# Tuning a minibinder for a cyclic di-GMP-binding protein

The target is a cyclic diguanosine monophosphate-binding protein from Pseudomonadota: MNIPSQGCQRLFSRVPFHAPVRLHLTNQTLDVELLDIALRGALVRIDTAAPVALQEPCRLVLPLATEEDSIEMHGVVVHLEGPNVGISCQDIDVASLTSLRRLLELNTGDAELMDRELSLLFAKR

The starting design is a three-helix minibinder of 83 residues: SEEEEAKRLYKEFFKLFDEFLDVAKELQKDPDDEELKARLFELFKKMAEIYKKLHDFFVEQGDEDKVEDITDHYEFAKKQIQQ

This is the structural model for those sequences.
Amino acid sequence: MNIPSQGCQRLFSRVPFHAPVRLHLTNQTLDVELLDIALRGALVRIDTAAPVALQEPCRLVLPLATEEDSIEMHGVVVHLEGPNVGISCQDIDVASLTSLRRLLELNTGDAELMDRELSLLFAKR
Amino acid sequence: SEEEEAKRLYKEFFKLFDEFLDVAKELQKDPDDEELKARLFELFKKMAEIYKKLHDFFVEQGDEDKVEDITDHYEFAKKQIQQ
């Protein structure tokens, strides 16, 4: 993949993370695949024909392996592209953000490697 | 070097941010704890000083992704201080 270096890069500054998550929308709840997540928001894949609208408020819930921990992110739909739905984070509580920070640290290992690892991971996609 | 200093500050910023979250979580359990309030504010002040230096550095480097990342975390901490 040939990505220009001059301000045309469209990659999210996010750690790729593939996990099942629950997406609560206005009138439906969907089990979807989390593709990427960061403080700013998340990208999910919805493999059903469920209607999803731009600017629709939503709540993303990622259950963690430990039952007392989960990540809950409140947001709005800001991007729709085929099965892919981009969510902008409007609110996340301290407990959820703490869990998100720990999860991302465990999956990347070293913050100094993050930029190189993200480039390699995105190139594989 | 300036790049080595930025890497050190970047690690320190997020170390402080994680400590900030720990204190904020404990403060939610005991909102009247004056020691926790003071600690939270001290962590925020340290983060704010580092944020200014990192922000200037990443803007100069044209690294929009890192500018956005540190700004998102700084603004989250600032919102917690303002309640």

The site includes a largely hydrophobic patch, formed by target Leu39, Ile92, Val94, Leu97 and Thr98, and two positive charges, target Arg40 and Arg101. Binder helix 1 meets the patch with Phe17, Leu21, Ala24 and Gln28, and helix 3 adds His73 and Phe76. Binder Asp18 forms a salt bridge with target Arg101, while binder Glu68 and Asp72 pair with target Arg40.

All structures and mutation effects here come from computer predictions, not measurements. Mutations are always in the binder, and each mutant is made from and compared with the best design so far.

## 1. What does L40I+H73D do?

Prediction: The pair is computed to be strongly unfavorable. Binder His73 rests against target Leu39, while binder Leu40, in helix 2, has no lasting target contact. An aspartate may be a poor neighbor for leucine, but the mutant cannot be placed reliably on the target.

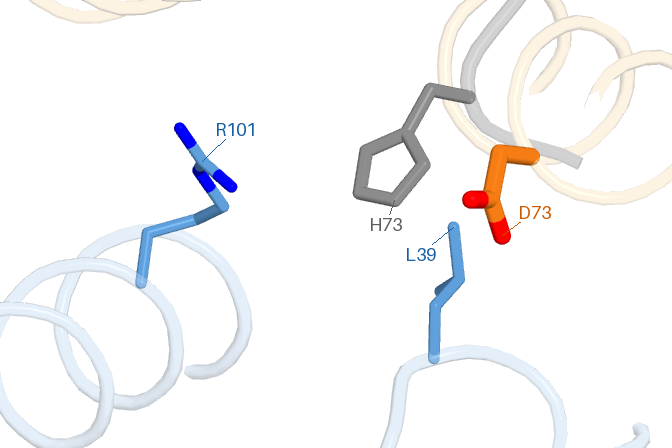
H73D overlaid on the earlier pose near target Leu39 and Arg101, with the old side chain gray, the new one orange and target residues blue. Throughout, dashed lines are the polar contacts of just the one model drawn; the text follows the consensus of the predictions, so the two can differ.

## 2. How does Q28E+F76D fare?

Prediction: The effect is strongly negative. Binder Gln28 originally meets target Val94, and binder Phe76 covers target Ile92, Val94 and Leu97. No dependable complex emerges, plausibly because burying acids against these nonpolar groups is costly.

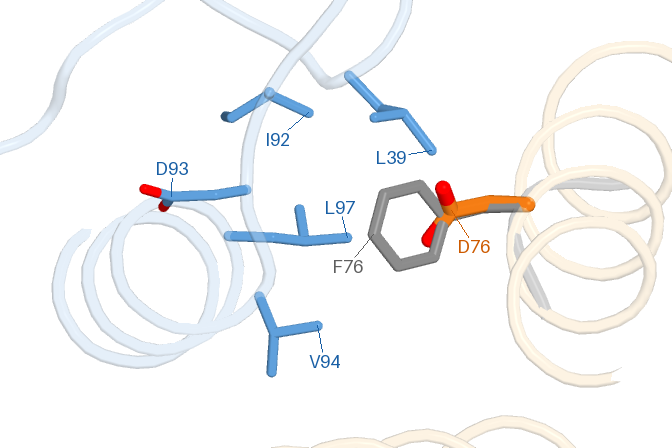
F76D overlaid on the earlier pose, beside target Ile92, Val94 and Leu97.

## 3. What about L21I+F76Y?

Prediction: This mutant is computed to be highly unfavorable. Binder Leu21 normally lies against target Leu97 and Thr98. Isoleucine branches closer to the backbone, and tyrosine adds a hydroxyl to the ring at 76. The binding position becomes uncertain, suggesting that at least one site is sensitive to small changes.

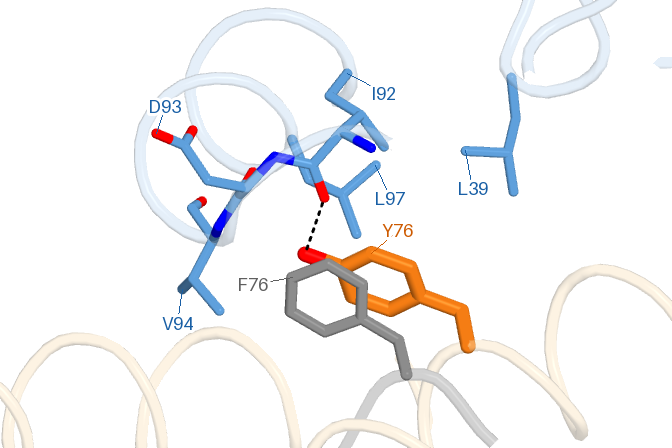
F76Y with target Ile92, Val94 and Leu97.

## 4. What follows from K11R+L21S+E68D+F76M?

Prediction: The effect is large and negative. Serine removes most of binder Leu21's nonpolar surface, methionine replaces the ring at 76, and aspartate shortens the acid paired with target Arg40. Binder Lys11 has no regular contact to lose. Reduced hydrophobic packing is a likely cause, though no trustworthy arrangement is available to check.

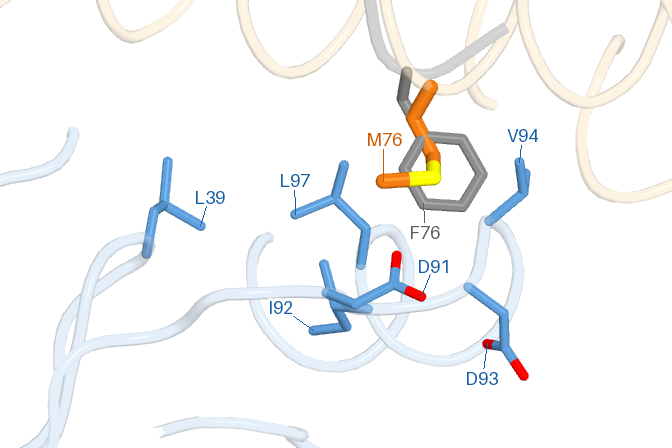
F76M near target Leu39, Ile92, Val94 and Leu97.

## 5. How does L21Y+K25I compare?

Prediction: It comes out as very unfavorable. Binder Lys25 only grazes target Val94, whereas binder Leu21 sits on the patch, where tyrosine may be too bulky. The new contacts cannot be assigned with confidence.

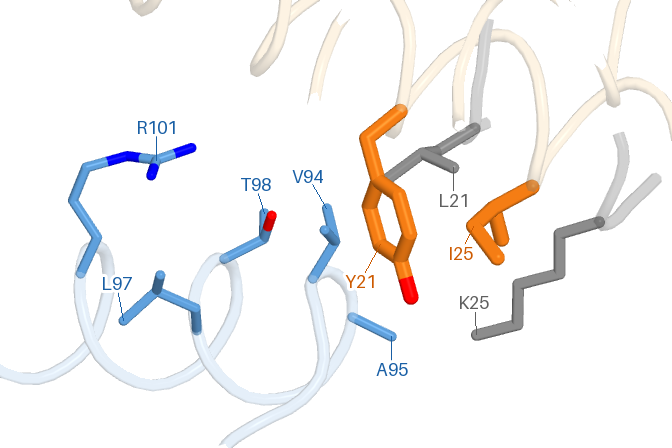
L21Y+K25I with target Val94, Leu97 and Thr98.

## 6. What happens with L21S+E68Q?

Prediction: A strongly negative effect is computed. Serine probably cannot cover target Leu97 and Thr98 as leucine does, and neutral glutamine cannot form a salt bridge with target Arg40. The mutant's placement is unresolved.

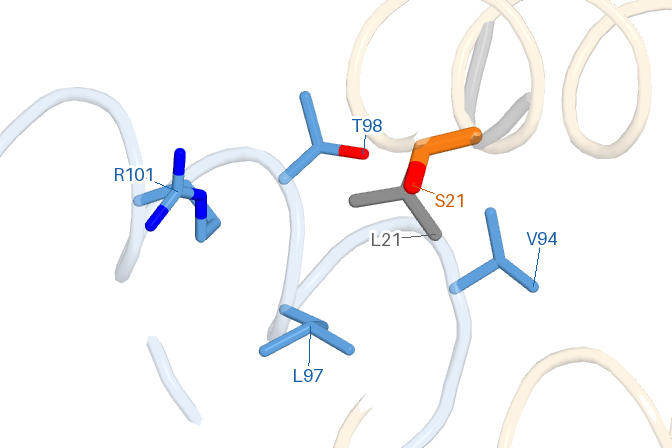
L21S overlaid on the earlier pose, near target Leu97 and Thr98.

## 7. Does F14L+E68D change anything?

Prediction: The pair is computed to be unfavorable. The binder shifts, and its Leu14 only brushes target Arg101, against which the phenylalanine lay. Binder Asp68 keeps the salt bridge to target Arg40, so the missing ring seems the likelier cause.

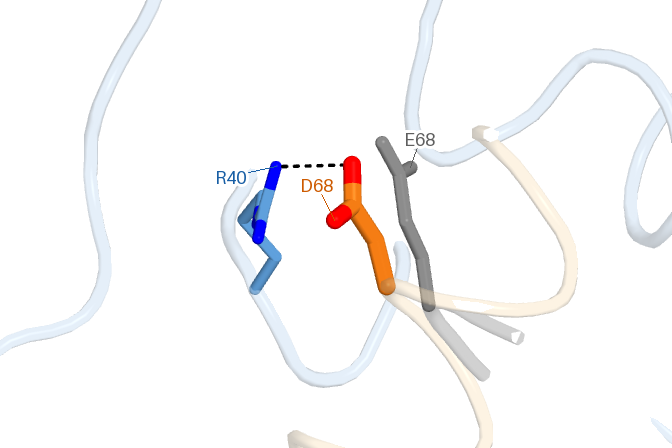
E68D with target Arg40.

## 8. Where does F14E+F17V+L21Q+K25V lead?

Prediction: The effect is sharply negative. Binder Phe14, Phe17 and Leu21 together cover target Leu97, Thr98 and Arg101. Making them smaller or polar probably dismantles that face, whatever valine offers at 25, and no clear binding mode remains.

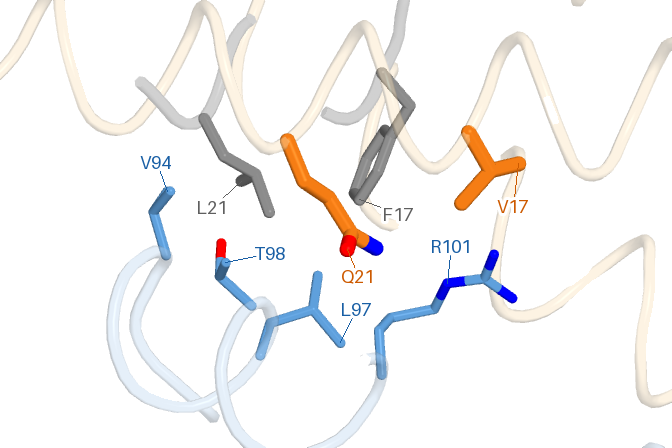
F17V+L21Q with target Leu97, Thr98 and Arg101.

## 9. What comes of D18E+L21T+E68D+F76Y?

Prediction: The combination is computed to be strongly unfavorable. In a shifted pose, binder Tyr76 hydrogen-bonds to the backbone of target Ile92 and Val94, binder His73 bonds to target Arg101, and binder Asp68 still pairs with target Arg40. However, position 18 loses its salt bridge, and binder Thr21 merely skims target Val94 and Thr98. These losses appear to outweigh the new hydrogen bonds.

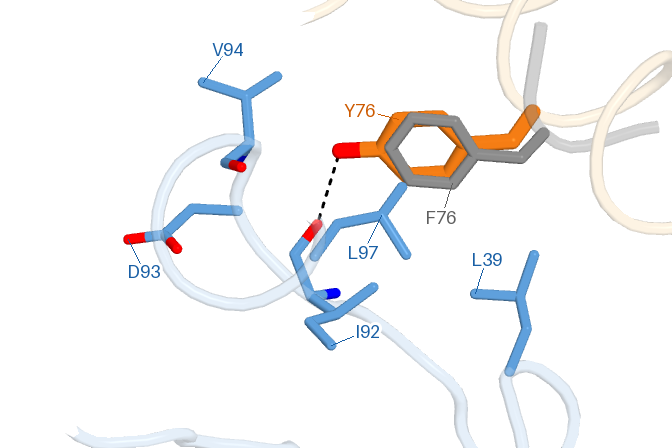
F76Y beside target Ile92, Asp93 and Val94.

## 10. What does K25F+D65E bring?

Prediction: Its effect is heavily negative. Binder Lys25 has only a glancing contact with target Val94, and binder Asp65 has no consistent partner, yet the mutant cannot be positioned reliably. The contacts do not explain this result.

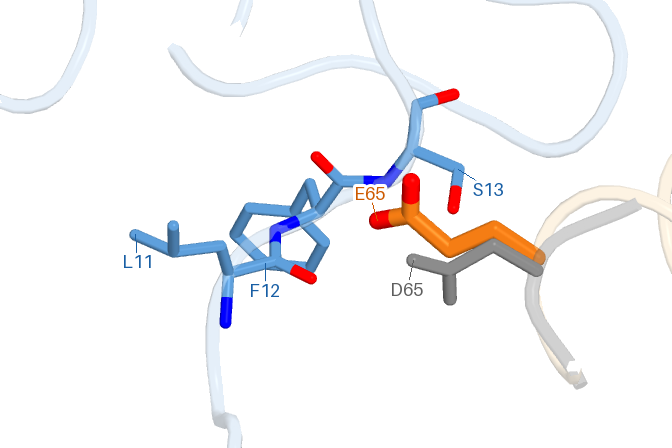
D65E overlaid on the earlier pose, near target Leu11, Phe12 and Ser13.

## 11. How about L21V+H73W?

Prediction: This pair is computed to be very unfavorable. Valine has less reach toward target Leu97 and Thr98, while tryptophan may crowd the space where histidine meets target Leu39. Without a credible complex, both explanations remain tentative.

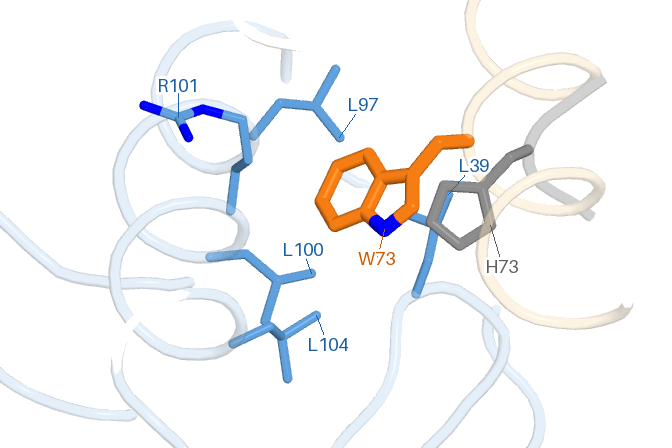
H73W with target Leu39, Leu97 and Arg101.

## 12. What is the effect of F14D+F76L?

Prediction: It is strongly negative. The binder moves and gains polar contacts, including a salt bridge from its Asp14 to target Arg101. Binder Leu76, though, keeps only target Leu97, giving up target Ile92 and Val94. As in mutant 9, polar gains seem unable to replace lost packing.

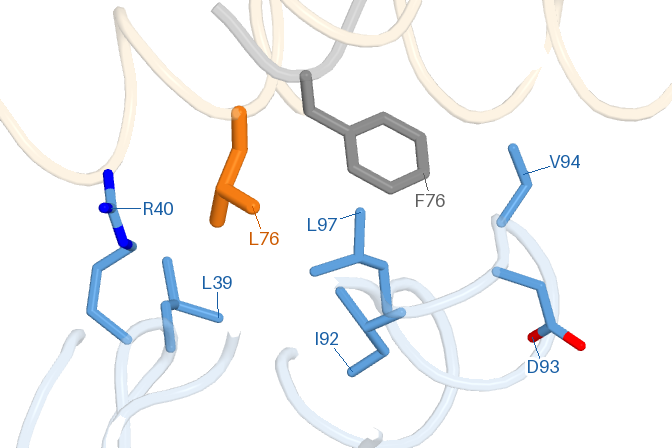
F76L with target Ile92, Val94 and Leu97.

## 13. How does F14D+D22Y+K25M+D65T turn out?

Prediction: The set is computed to be highly unfavorable. Of the binder residues replaced, only Phe14 has a substantial contact, with target Arg101. Losing its ring is a reasonable suspect, although the new geometry is uncertain.

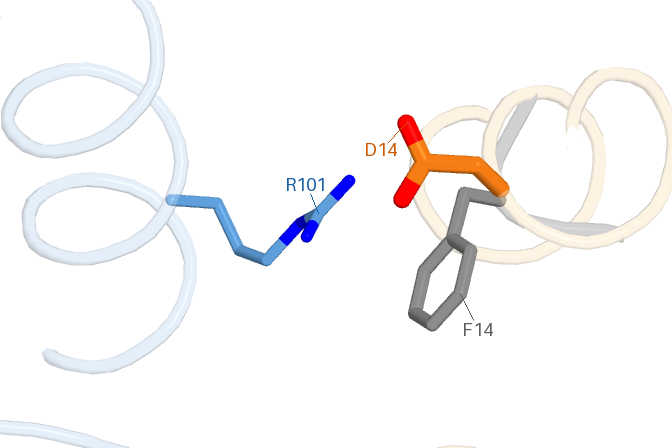
F14D overlaid on the earlier pose, beside target Arg101.

## 14. What does F14W+F76M do?

Prediction: A large negative effect results. The ring facing target Arg101 grows, and the ring on the hydrophobic patch becomes a flexible chain. No convincing placement is found, hinting that shape matters as well as hydrophobicity.

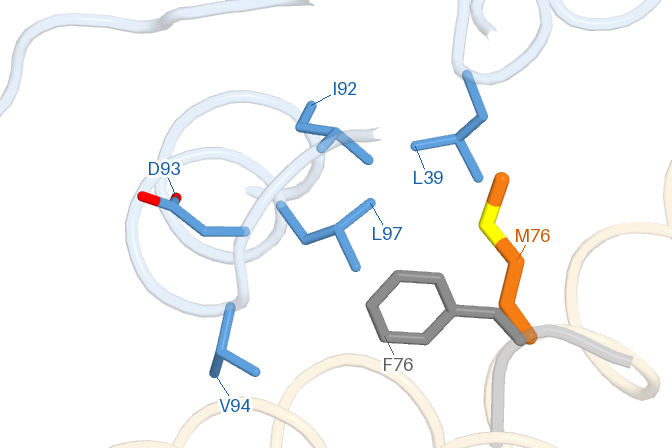
F76M with target Ile92, Val94 and Leu97.

## 15. How does K11S+K66R fare?

Prediction: The effect is roughly neutral, so the starting design stays in place. Binder position 11 has no persistent contact before or after. The pose shifts and binder Arg66 reaches target Phe12, with no evident net benefit.

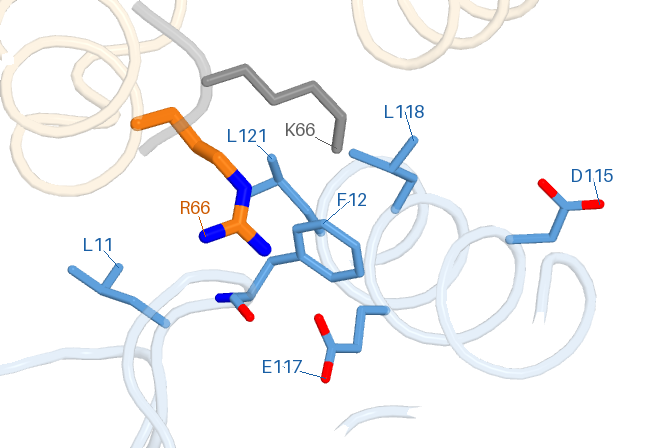
K66R near target Phe12, Glu117 and Leu121.

## 16. What happens with K11R+K25L+E49P+E68N?

Prediction: This mutant is computed to be favorable and becomes the best design so far. Where lysine only grazed target Val94, binder Leu25 settles against target Val94, Ala95 and Thr98 as the pose shifts. Binder Asn68 still touches target Arg40 without the salt bridge, and binder positions 11 and 49 remain without steady contacts. Wider hydrophobic coverage may explain the gain, but no mutation is isolated. All four carry forward, including a proline in helix 2, where it would ordinarily be a strain.

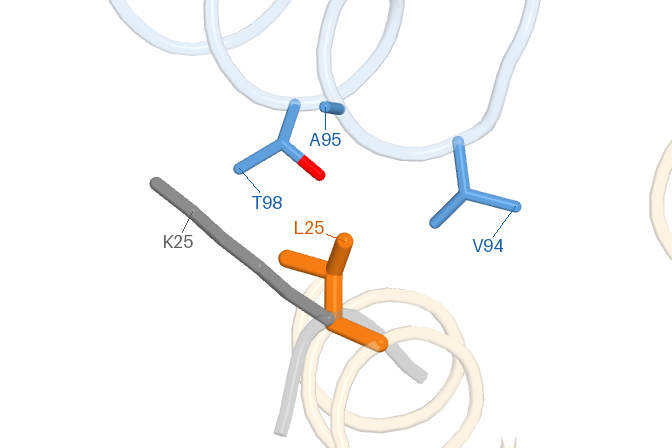
K25L with target Val94, Ala95 and Thr98.

## 17. What about D63Y+D69E?

Prediction: The effect is positive, and both mutations join the best design so far. Binder Tyr63, in a loop, lies against target Leu121, where aspartate had no regular partner. Binder position 69 loses its contact with target Ser13, while gains elsewhere include a salt bridge from binder Lys66 to target Glu117. A ring suits a leucine neighbor, though either mutation could be responsible.

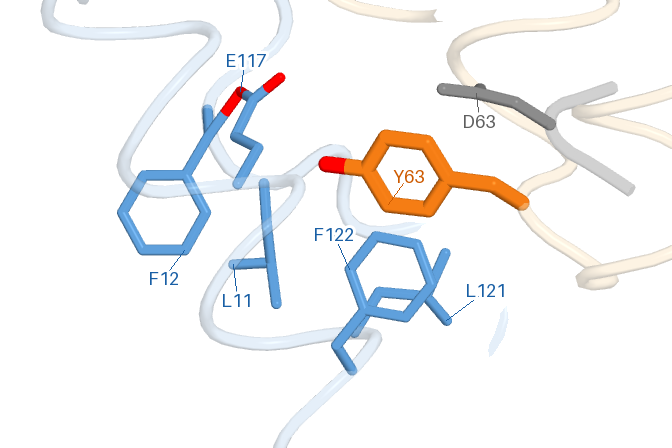
D63Y near target Glu117, Leu121 and Phe122.

## 18. Where does F57I+F76S lead?

Prediction: The pair is computed to be strongly unfavorable and is dropped. In helix 2, binder Ile57 retains little of phenylalanine's contact with target Phe122, and binder Ser76 loses target Ile92 and Val94. Binder Arg11 gains contacts, but binder Phe14, Phe17 and Asp18 lose some packing. Removing both rings seems to disturb the wider interface.

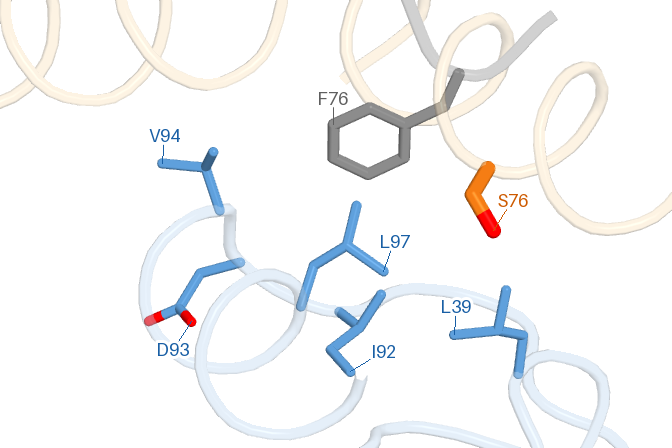
F76S with target Ile92, Val94 and Leu97.

## 19. How does D18Q+F76W compare?

Prediction: The effect is strongly negative, and neither mutation is kept. Binder Trp76 preserves the hydrophobic contacts and adds a hydrogen bond to the backbone of target Ile92. Binder Gln18 loses both packing and the salt bridge with target Arg101. That loss may dominate despite new contacts elsewhere, though the larger ring could also carry a cost.

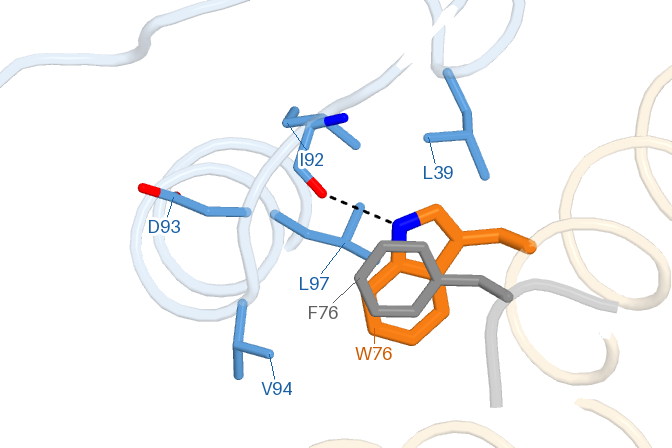
F76W with target Ile92, Val94 and Leu97.

## What does this target want from a binder?

The best design overall is mutant 17: SEEEEAKRLYREFFKLFDEFLDVALELQKDPDDEELKARLFELFKKMAPIYKKLHDFFVEQGYEDKVNEITDHYEFAKKQIQQ

It carries K11R+K25L+E49P+D63Y+E68N+D69E and is computed to be far more favorable than the start, with a confidently modelled interface.

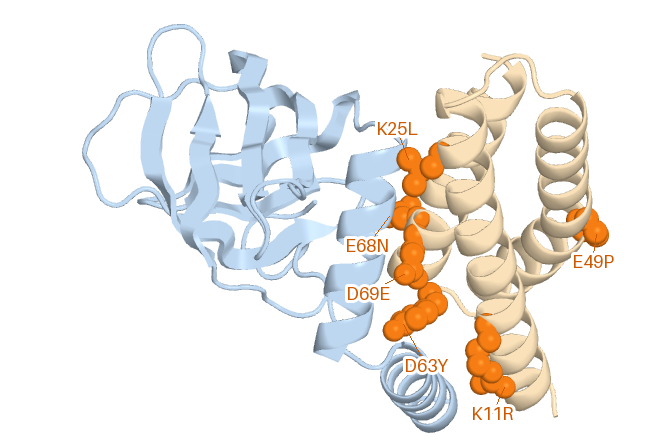
The final complex, with the target pale blue, the binder pale orange and side chains that differ from the start as orange spheres.

The predictions favor a closely fitted hydrophobic center: binder Phe76 over target Ile92, Val94 and Leu97, and binder Leu21 against target Leu97 and Thr98. Around target Arg101, they favor keeping the rings of binder Phe14 and Phe17 and the short acid Asp18. Binder His73 stays beside target Leu39, and binder Asp72 pairs with target Arg40, while the charge at binder position 68 appears dispensable.

At the edges, the favored design has nonpolar contacts from binder Leu25 to target Val94 and Ala95, binder Tyr63 to target Leu121, and binder Phe57 to target Phe122.

Every mutant combines mutations, so these preferences are inferences. Still, all those that alter binder position 14, 18, 21, 73 or 76 are computed to be unfavorable. The predictions favor extending the interface around these residues, and disfavor reshaping the center, putting charge on the patch or trading packing for hydrogen bonds.